# Fitting a minibinder to a bacterial four-helix bundle

A glutamate sat in the middle of the site, a negative charge on a helical face it shared with methionine, leucine and isoleucine. It belonged to our target, a bacterial four-helix bundle protein.

The target sequence: MALQSYRDLEAWQQAMQTVEEIYCLTKMMPKEEQFGLISQMRRAATSVPANIAEGYGRLHRKEYLHHLSIARGSLMELETHLLICLRLNYLGREQSKPAWEAMQQAGKLLGGLIRSLSPDSIRQEPEQYLAEPNP

The starting minibinder, 63 residues long: MDLRDLSPPALTVIELFAALLGGEDVSYEAREEIEEALDGMSREDLRKLADFLSEYRERFEAS

Computed backbone of the complex, before any changes:
Amino acid sequence: MALQSYRDLEAWQQAMQTVEEIYCLTKMMPKEEQFGLISQMRRAATSVPANIAEGYGRLHRKEYLHHLSIARGSLMELETHLLICLRLNYLGREQSKPAWEAMQQAGKLLGGLIRSLSPDSIRQEPEQYLAEPNP
Amino acid sequence: MDLRDLSPPALTVIELFAALLGGEDVSYEAREEIEEALDGMSREDLRKLADFLSEYRERFEAS
């Protein structure tokens, strides 16, 4: 299937799912956090698909990878926010599980997208590794 | 926010975060280090860390 838009990217689709889960989850948090952790988490969450889309629109691979790095960092920020919420007892582990799983899947897909755009330094031929005898 | 106000565990998290924004790959084991760092932090330090990460990302996006 040929890509026609950033909306065809699985990484973008899963990042959008993550946004949905975070908005639902943050409704359960104390209202005192409305302009603190709630706002911070929602902005980090929306930064992920926004940067995937922005990178996709760039002409140069280096610029694409730059935006994907920002998306990846935003996802780590979001993961850290969620762990902080667990430590502060704002959210429970079971309550947070759907959002956490969506974040992990988004991270996996984003990592794959980044690797597919990276120079050959990461990709090695399997025959080279399998054929060489170990010392 | 002044980095001197943050505990050593918080600085570890910030370094991993900056590396990711800069395009470096951060290992699976590094994520477990984040959880351990958070265990050692006070409520005040956790708040400061959350604020710093958000501010840093937004500045990086704007650059």
């Amino acid at each position: 299937m040929a890509l026609q838009s950033y909306r065809d990217l699985e990484a973008w689709q899963q990042a959008m799912q993550t946004v949905e889960e975070i908005y639902c989850l943050t409704k359960m948090m104390p209202k005192e956090e409305q302009f603190g952790l709630i706002s911070q988490m929602r902005r980090a969450a929306t930064s992920v698909p926004a940067n995937i889309a922005e990178g996709y629109g760039r002409l140069h691979r280096k610029e694409y990878l730059h935006h994907l790095s920002i998306a990846r960092g935003s996802l780590m920020e979001l993961e850290t926010h969620l762990l902080i919420c667990l430590r502060l007892n704002y959210l429970g582990r079971e309550q947070s599980k759907p959002a956490w799983e969506a974040m992990q899947q988004a991270g996996k897909l984003l990592g794959g997208l980044i690797r597919s755009l990276s120079p050959d330094s990461i990709r090695q031929e399997p025959e080279q590794y399998l054929a060489e005898p170990n010392p | 926010m002044d980095l001197r106000d943050l505990s050593p565990p918080a600085l570890t998290v910030i370094e991993l975060f900056a590396a990711l924004l800069g395009g470096e790959d951060v290992s699976y084991e590094a994520r477990e280090e984040i959880e351990e760092a958070l265990d050692g932090m006070s409520r005040e330090d956790l708040r400061k860390l959350a604020d710093f990460l958000s501010e840093y990302r937004e500045r990086f996006e704007a650059s």

Everything said here about binding was inferred from computed structures, and neither structures nor outcomes were measured.

That glutamate was target E77, and the binder's three helices lay across the surrounding surface. A script made each candidate by mutating the best design so far, which we'll call the template.

## 1. F17M/L46W

Binder F17 rested against target G73, M76 and E77, and binder L46 against target I84 and L88. Mutating both was predicted to destabilize the complex severely. No reliable pose emerged. Tryptophan may have crowded the hydrophobic patch, but either mutation could have been responsible.

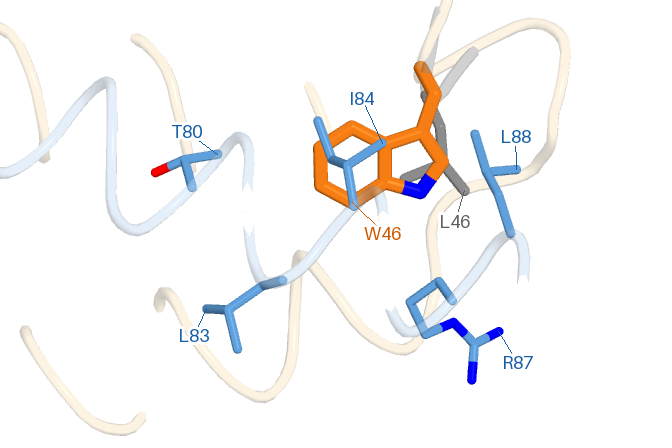
L46W overlaid on the template's pose, with the old side chain gray, the new one orange, and target residues including I84 and L88 blue. Only one of the repeated predictions is pictured each time, with dashes for its possible hydrogen bonds; only those that persist from model to model count as bonds in the text.

## 2. F17N

Here binder F17 changed alone, giving up the ring that lay on target G73, M76 and E77. The candidate outperformed the starting design in silico and became the template. Asparagine still touched target M76 and hydrogen-bonded to the backbone of G73. Glycine leaves its backbone accessible, which may have suited a compact amide.

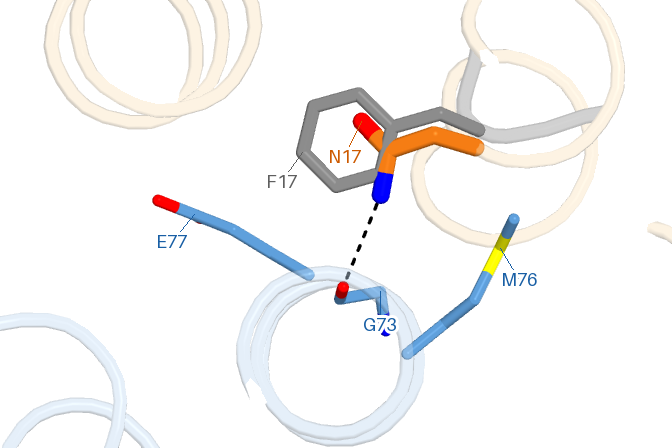
F17N beside target G73, M76 and E77.

## 3. A50L/R57Y

In the third helix, binder A50 grazed target L37, Q40, H81 and I84, while binder R57 lay along target A44 and S74 and formed a salt bridge with E77. This pair was far inferior by the score, and the binder could not be placed with confidence. Lost charge pairing and crowding by leucine were both plausible causes.

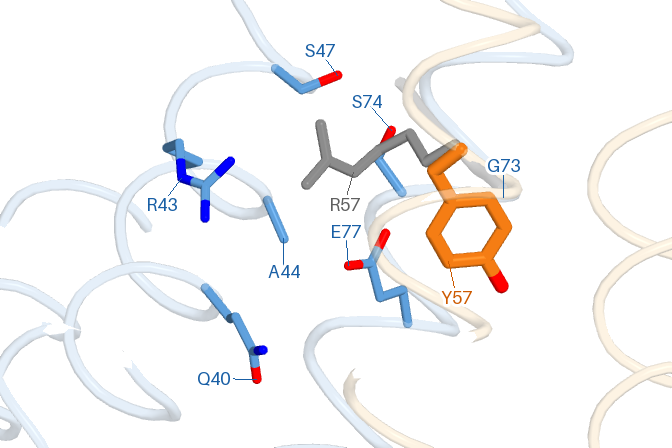
R57Y overlaid on the template's pose, near target A44, S74 and E77.

## 4. R47N/R57Y

The same tyrosine came with a mutation at binder R47, the salt-bridge partner of target E33. Binding was predicted to weaken sharply, and again the pose was unresolved. Suspicion fell on the shared R57Y, which removed the positive charge facing target E77, although it was never tested alone.

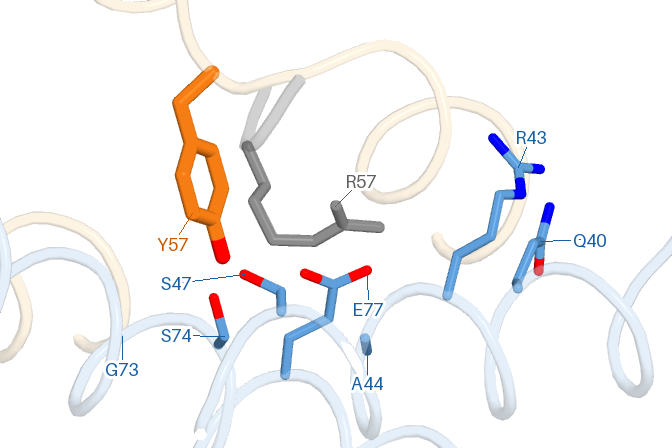
R57Y superimposed on the template's pose, among target Q40, S47 and E77.

## 5. L20V/I34K

Binder L20, in the first helix, touched target R72, G73 and M76; binder I34, in the second, also touched that methionine. The mutations were predicted to stabilize the complex, and both were carried forward.

Valine stayed against target R72 and G73, and lysine hydrogen-bonded to target T80. Binder N17 switched to that threonine too, while binder E35 gained a salt bridge to target R87. This polar network may explain the gain, though neither mutation could be credited separately.

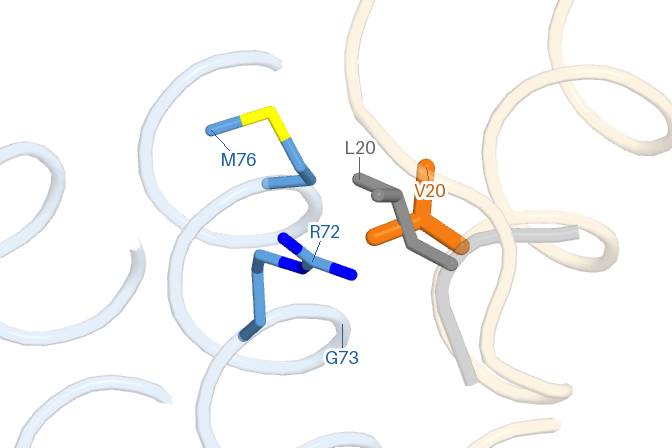
L20V beside target R72, G73 and M76.

## 6. R31S

Binder R31 reached from the second helix to pair with target E79. Serine there was expected to hurt. It made no lasting contact, presumably being too short. Binder K34 took over the bridge to target E79, but binder D25 lost its own to target R72.

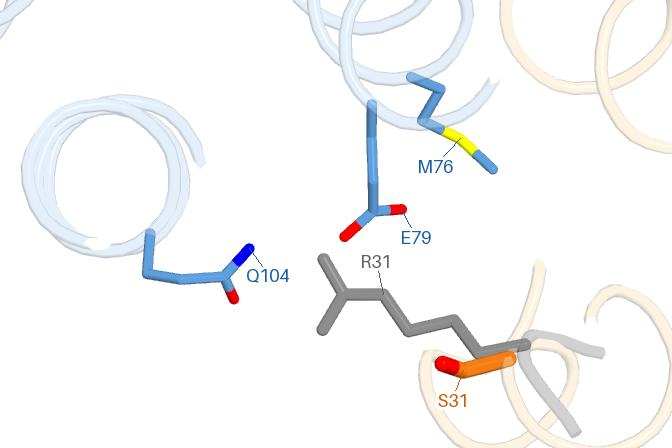
R31S with target M76, E79 and Q104.

## 7. R43Y/L46S

Early in the third helix, binder R43 leaned on target L88 and hydrogen-bonded to its backbone, while binder L46 covered target I84 and L88. The candidate underperformed badly in silico. Tyrosine kept the packing without the hydrogen bond, and serine reached only target I84. Poorer cover of this nonpolar patch was one possible cause.

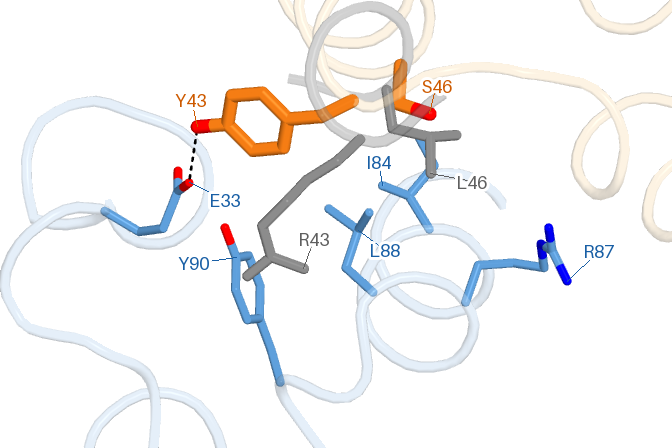
R43Y/L46S near target I84, R87 and L88.

## 8. L21Q/L46I

Binder L21, in a loop, touched target I70 and G73, with a backbone hydrogen bond to S69. Binder L46 still sat on target I84 and L88. By the score, the result was markedly inferior. Glutamine retained only the backbone bond, whereas isoleucine kept its neighbours and added target R87. Either polarity in the loop or branching in the helix could have been costly.

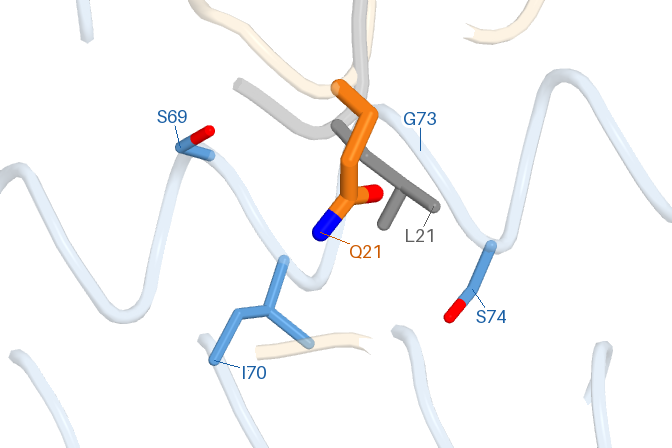
L21Q beside target S69, I70 and G73.

## 9. E58Q/E61H

Near the binder's end, E58 paired with target R43, and binder E61 hydrogen-bonded to target S47 and N51 while touching I70. Replacing both acids was predicted to weaken binding greatly. Histidine preserved those contacts, but glutamine merely brushed the arginine. Negative charge probably mattered at one or both positions.

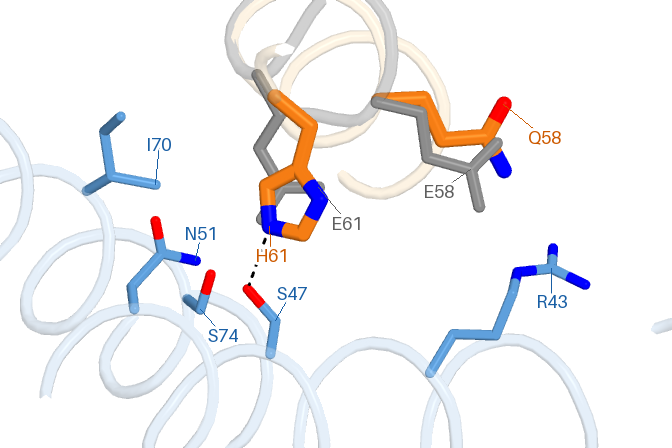
E58Q/E61H with target R43, S47 and N51.

## 10. L21K/E35R

Binder L21 lay by target S69, I70 and G73, and binder E35 touched target L83 and paired with R87. Two positive side chains here were expected to hurt considerably. Lysine found a salt bridge to target E77, but arginine had no steady partner, and binder D39 lost its bridge to target R87. Repulsion from that target arginine may have contributed.

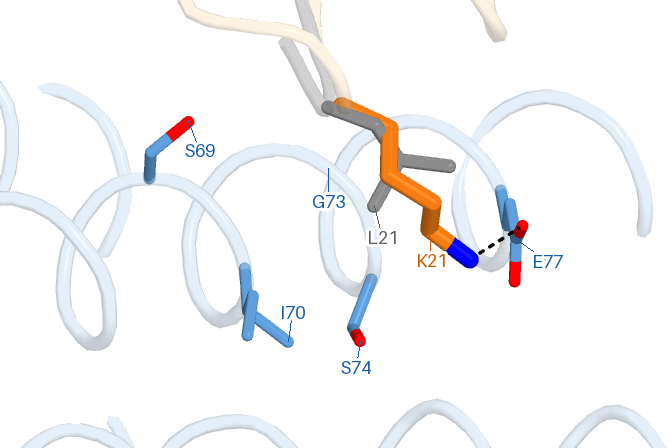
L21K near target I70, G73 and E77.

## 11. N17S/L21I

Binder N17 hydrogen-bonded to target T80, and binder L21 rested on target I70 and G73. In silico, this candidate underperformed by a wide margin. Serine scarcely reached the threonine, and isoleucine held target S69 and G73 but not I70. The missing hydrogen bond offered one explanation, the altered loop shape another.

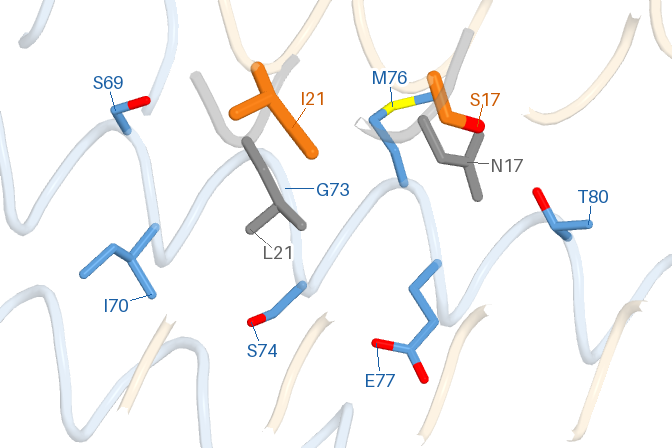
N17S/L21I with target I70, G73 and T80.

## 12. E15G

Binder E15, in the first helix, had no persistent contact with the target. Its mutation was predicted to destabilize the complex. Glycine made no contact either, though binder V20 and L21 lost some packing. The effect was probably indirect, since glycine tends to loosen helices.

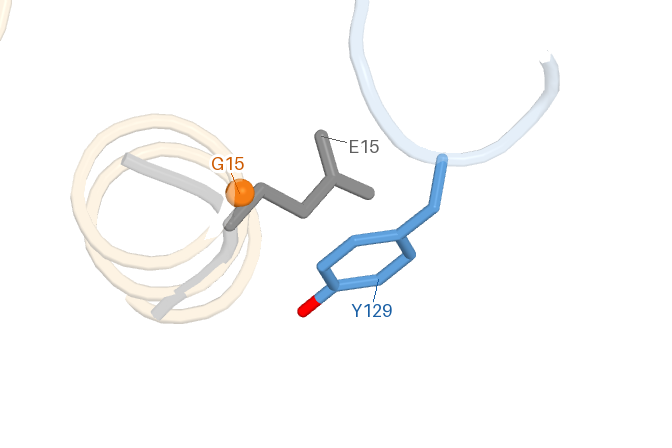
E15G and target Y129, with the template overlaid on the candidate's pose.

## 13. S54I

Binder S54 sat midway along the third helix, against target Q40. Isoleucine proved far inferior by the score. It reached target G36 and L37 as well, but binder D51 lost its hydrogen bond to target Q40, and binder L53 left target T80. The added bulk seemed to win contacts by displacing its neighbours.

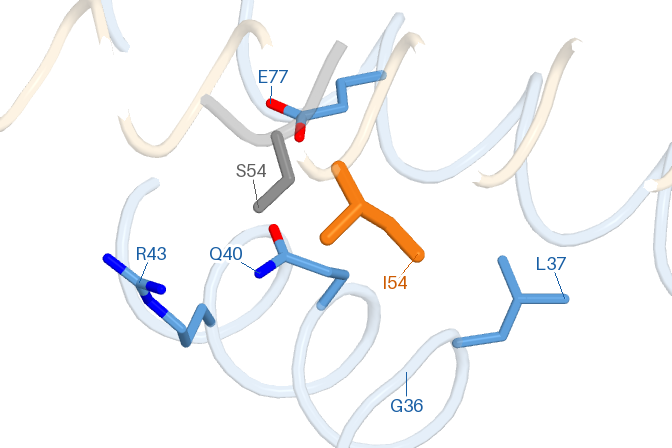
S54I among target G36, L37 and Q40.

## 14. Y28P/F60A

Binder Y28, early in the second helix, had no regular target partner, while binder F60 lay on target I70. Removing both rings was predicted to strengthen binding, and this candidate became the template.

Proline stayed clear of the target, and alanine only skimmed target I70. Binder V20 and L21 traded contacts around target G73 for new ones with R72. Proline may have steadied the start of its helix, or alanine may have let the binder settle differently.

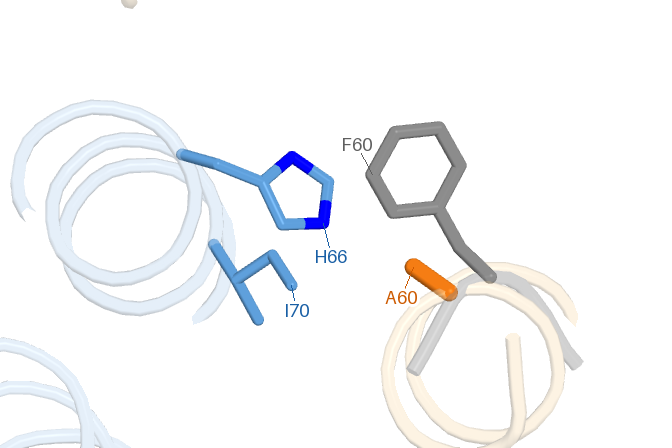
F60A beside target H66 and I70.

## 15. G23K/L49E

Binder G23, in the loop, made a backbone hydrogen bond to target R115, and binder L49 lightly touched target T80 and I84. The pair was predicted to be strongly destabilizing, leaving no dependable pose to inspect. Perhaps the loop needed glycine's flexibility, or the binder's fold needed that leucine.

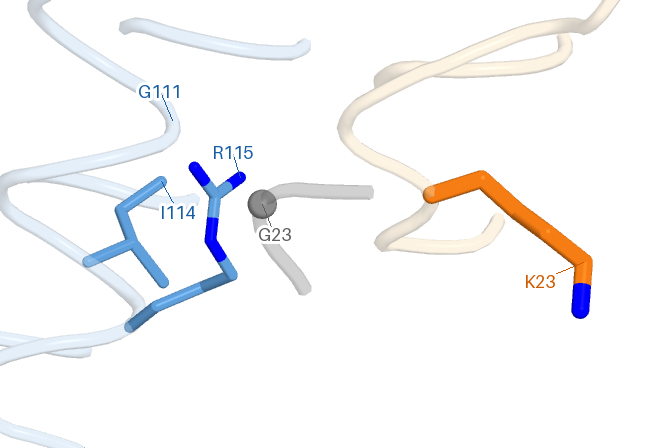
G23K overlaid on the template's pose, near target G111, I114 and R115.

## 16. E35Q

Binder E35 held target R87 through a salt bridge and a backbone hydrogen bond. Swapping acid for amide was expected to hurt. Glutamine lost both interactions and just grazed target L83. Because the two side chains are similar in size, charge was the likely difference.

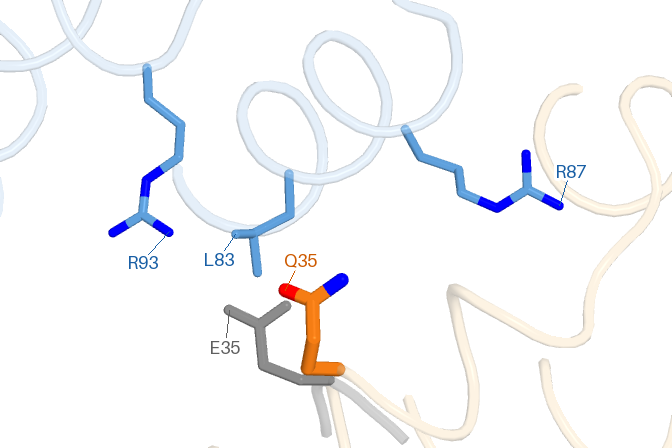
E35Q with target L83, R87 and R93.

## 17. R43P

In this template, binder R43 simply rested on target L88. Proline came out about level by the score and was not adopted. It kept the same contact, suggesting that arginine's charge was dispensable here. A helix's first turn often tolerates proline.

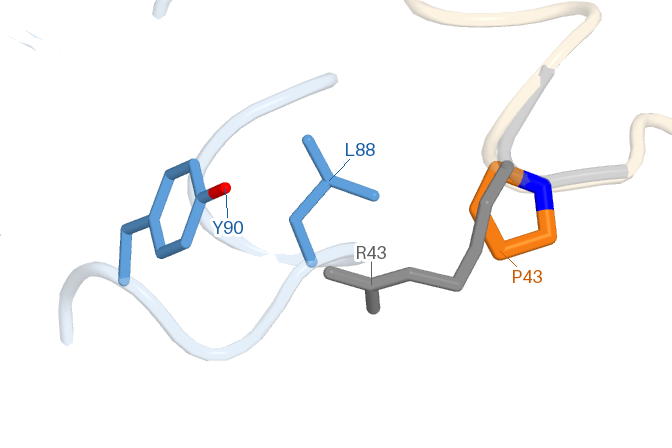
R43P beside target L88 and Y90.

## 18. E61A

Binder E61, hydrogen-bonded to target S47 and N51, now changed alone. Binding was predicted to weaken drastically. Alanine reached neither partner, and the binder's loop also lost backbone bonds to target R72 and R115. The glutamate appeared to anchor this end of the third helix.

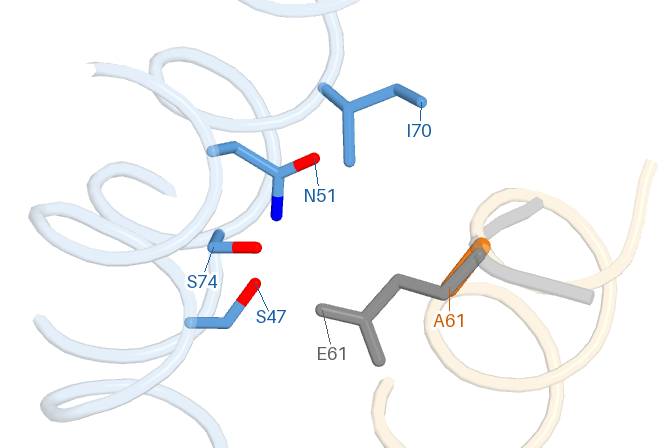
E61A near target S47, N51 and I70.

## 19. A50S

Binder A50 made only glancing contact with target L37, Q40, H81 and I84. Serine left predicted binding essentially unchanged, and the template stood. It added a hydrogen bond to target Q40, which may only have repaid the cost of taking a hydroxyl out of water.

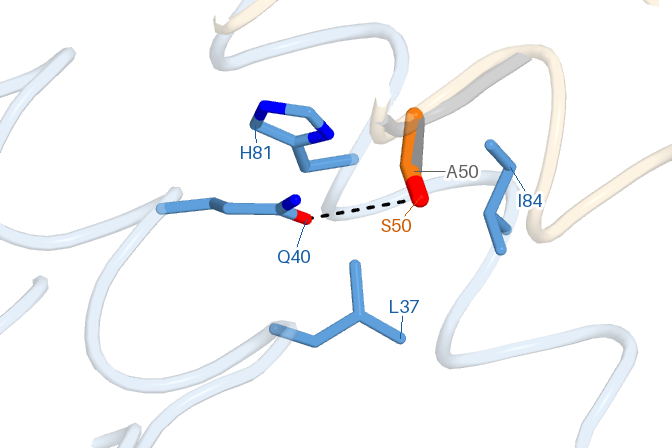
A50S among target L37, Q40, H81 and I84.

## What this target wanted

The best design overall was candidate 14, carrying F17N/L20V/Y28P/I34K/F60A. It was far superior to the start by the score, and its interface was predicted with confidence.

Its sequence: MDLRDLSPPALTVIELNAAVLGGEDVSPEAREEKEEALDGMSREDLRKLADFLSEYRERAEAS

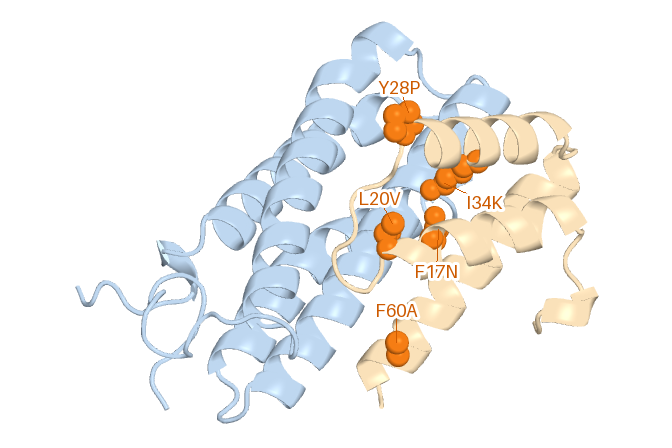
The final complex, with the target pale blue, the binder pale orange and the side chains that differ from the start as orange spheres.

At the centre, the predictions favored polar side chains with enough reach: binder N17 and K34 hydrogen-bonding to target T80, and binder R57 pairing with target E77. Farther out, they favored glutamate at binder position 35, facing target R87, and at 61, facing target S47 and N51, along with arginine over serine at binder position 31. Single mutations supported the choices at 17, 31, 35 and 61, while 34 and 57 changed only in pairs.

The favored design also kept binder L21 in the loop and binder L46 against target I84, again on paired evidence. Small side chains suited binder positions 50 and 54, near target Q40.

The predictions argued against adding bulk there, against removing charges that faced target E77 or R87, and against glycine at binder position 15. A new contact was not enough in itself, since several candidates gained one, disturbed others and lost ground in silico.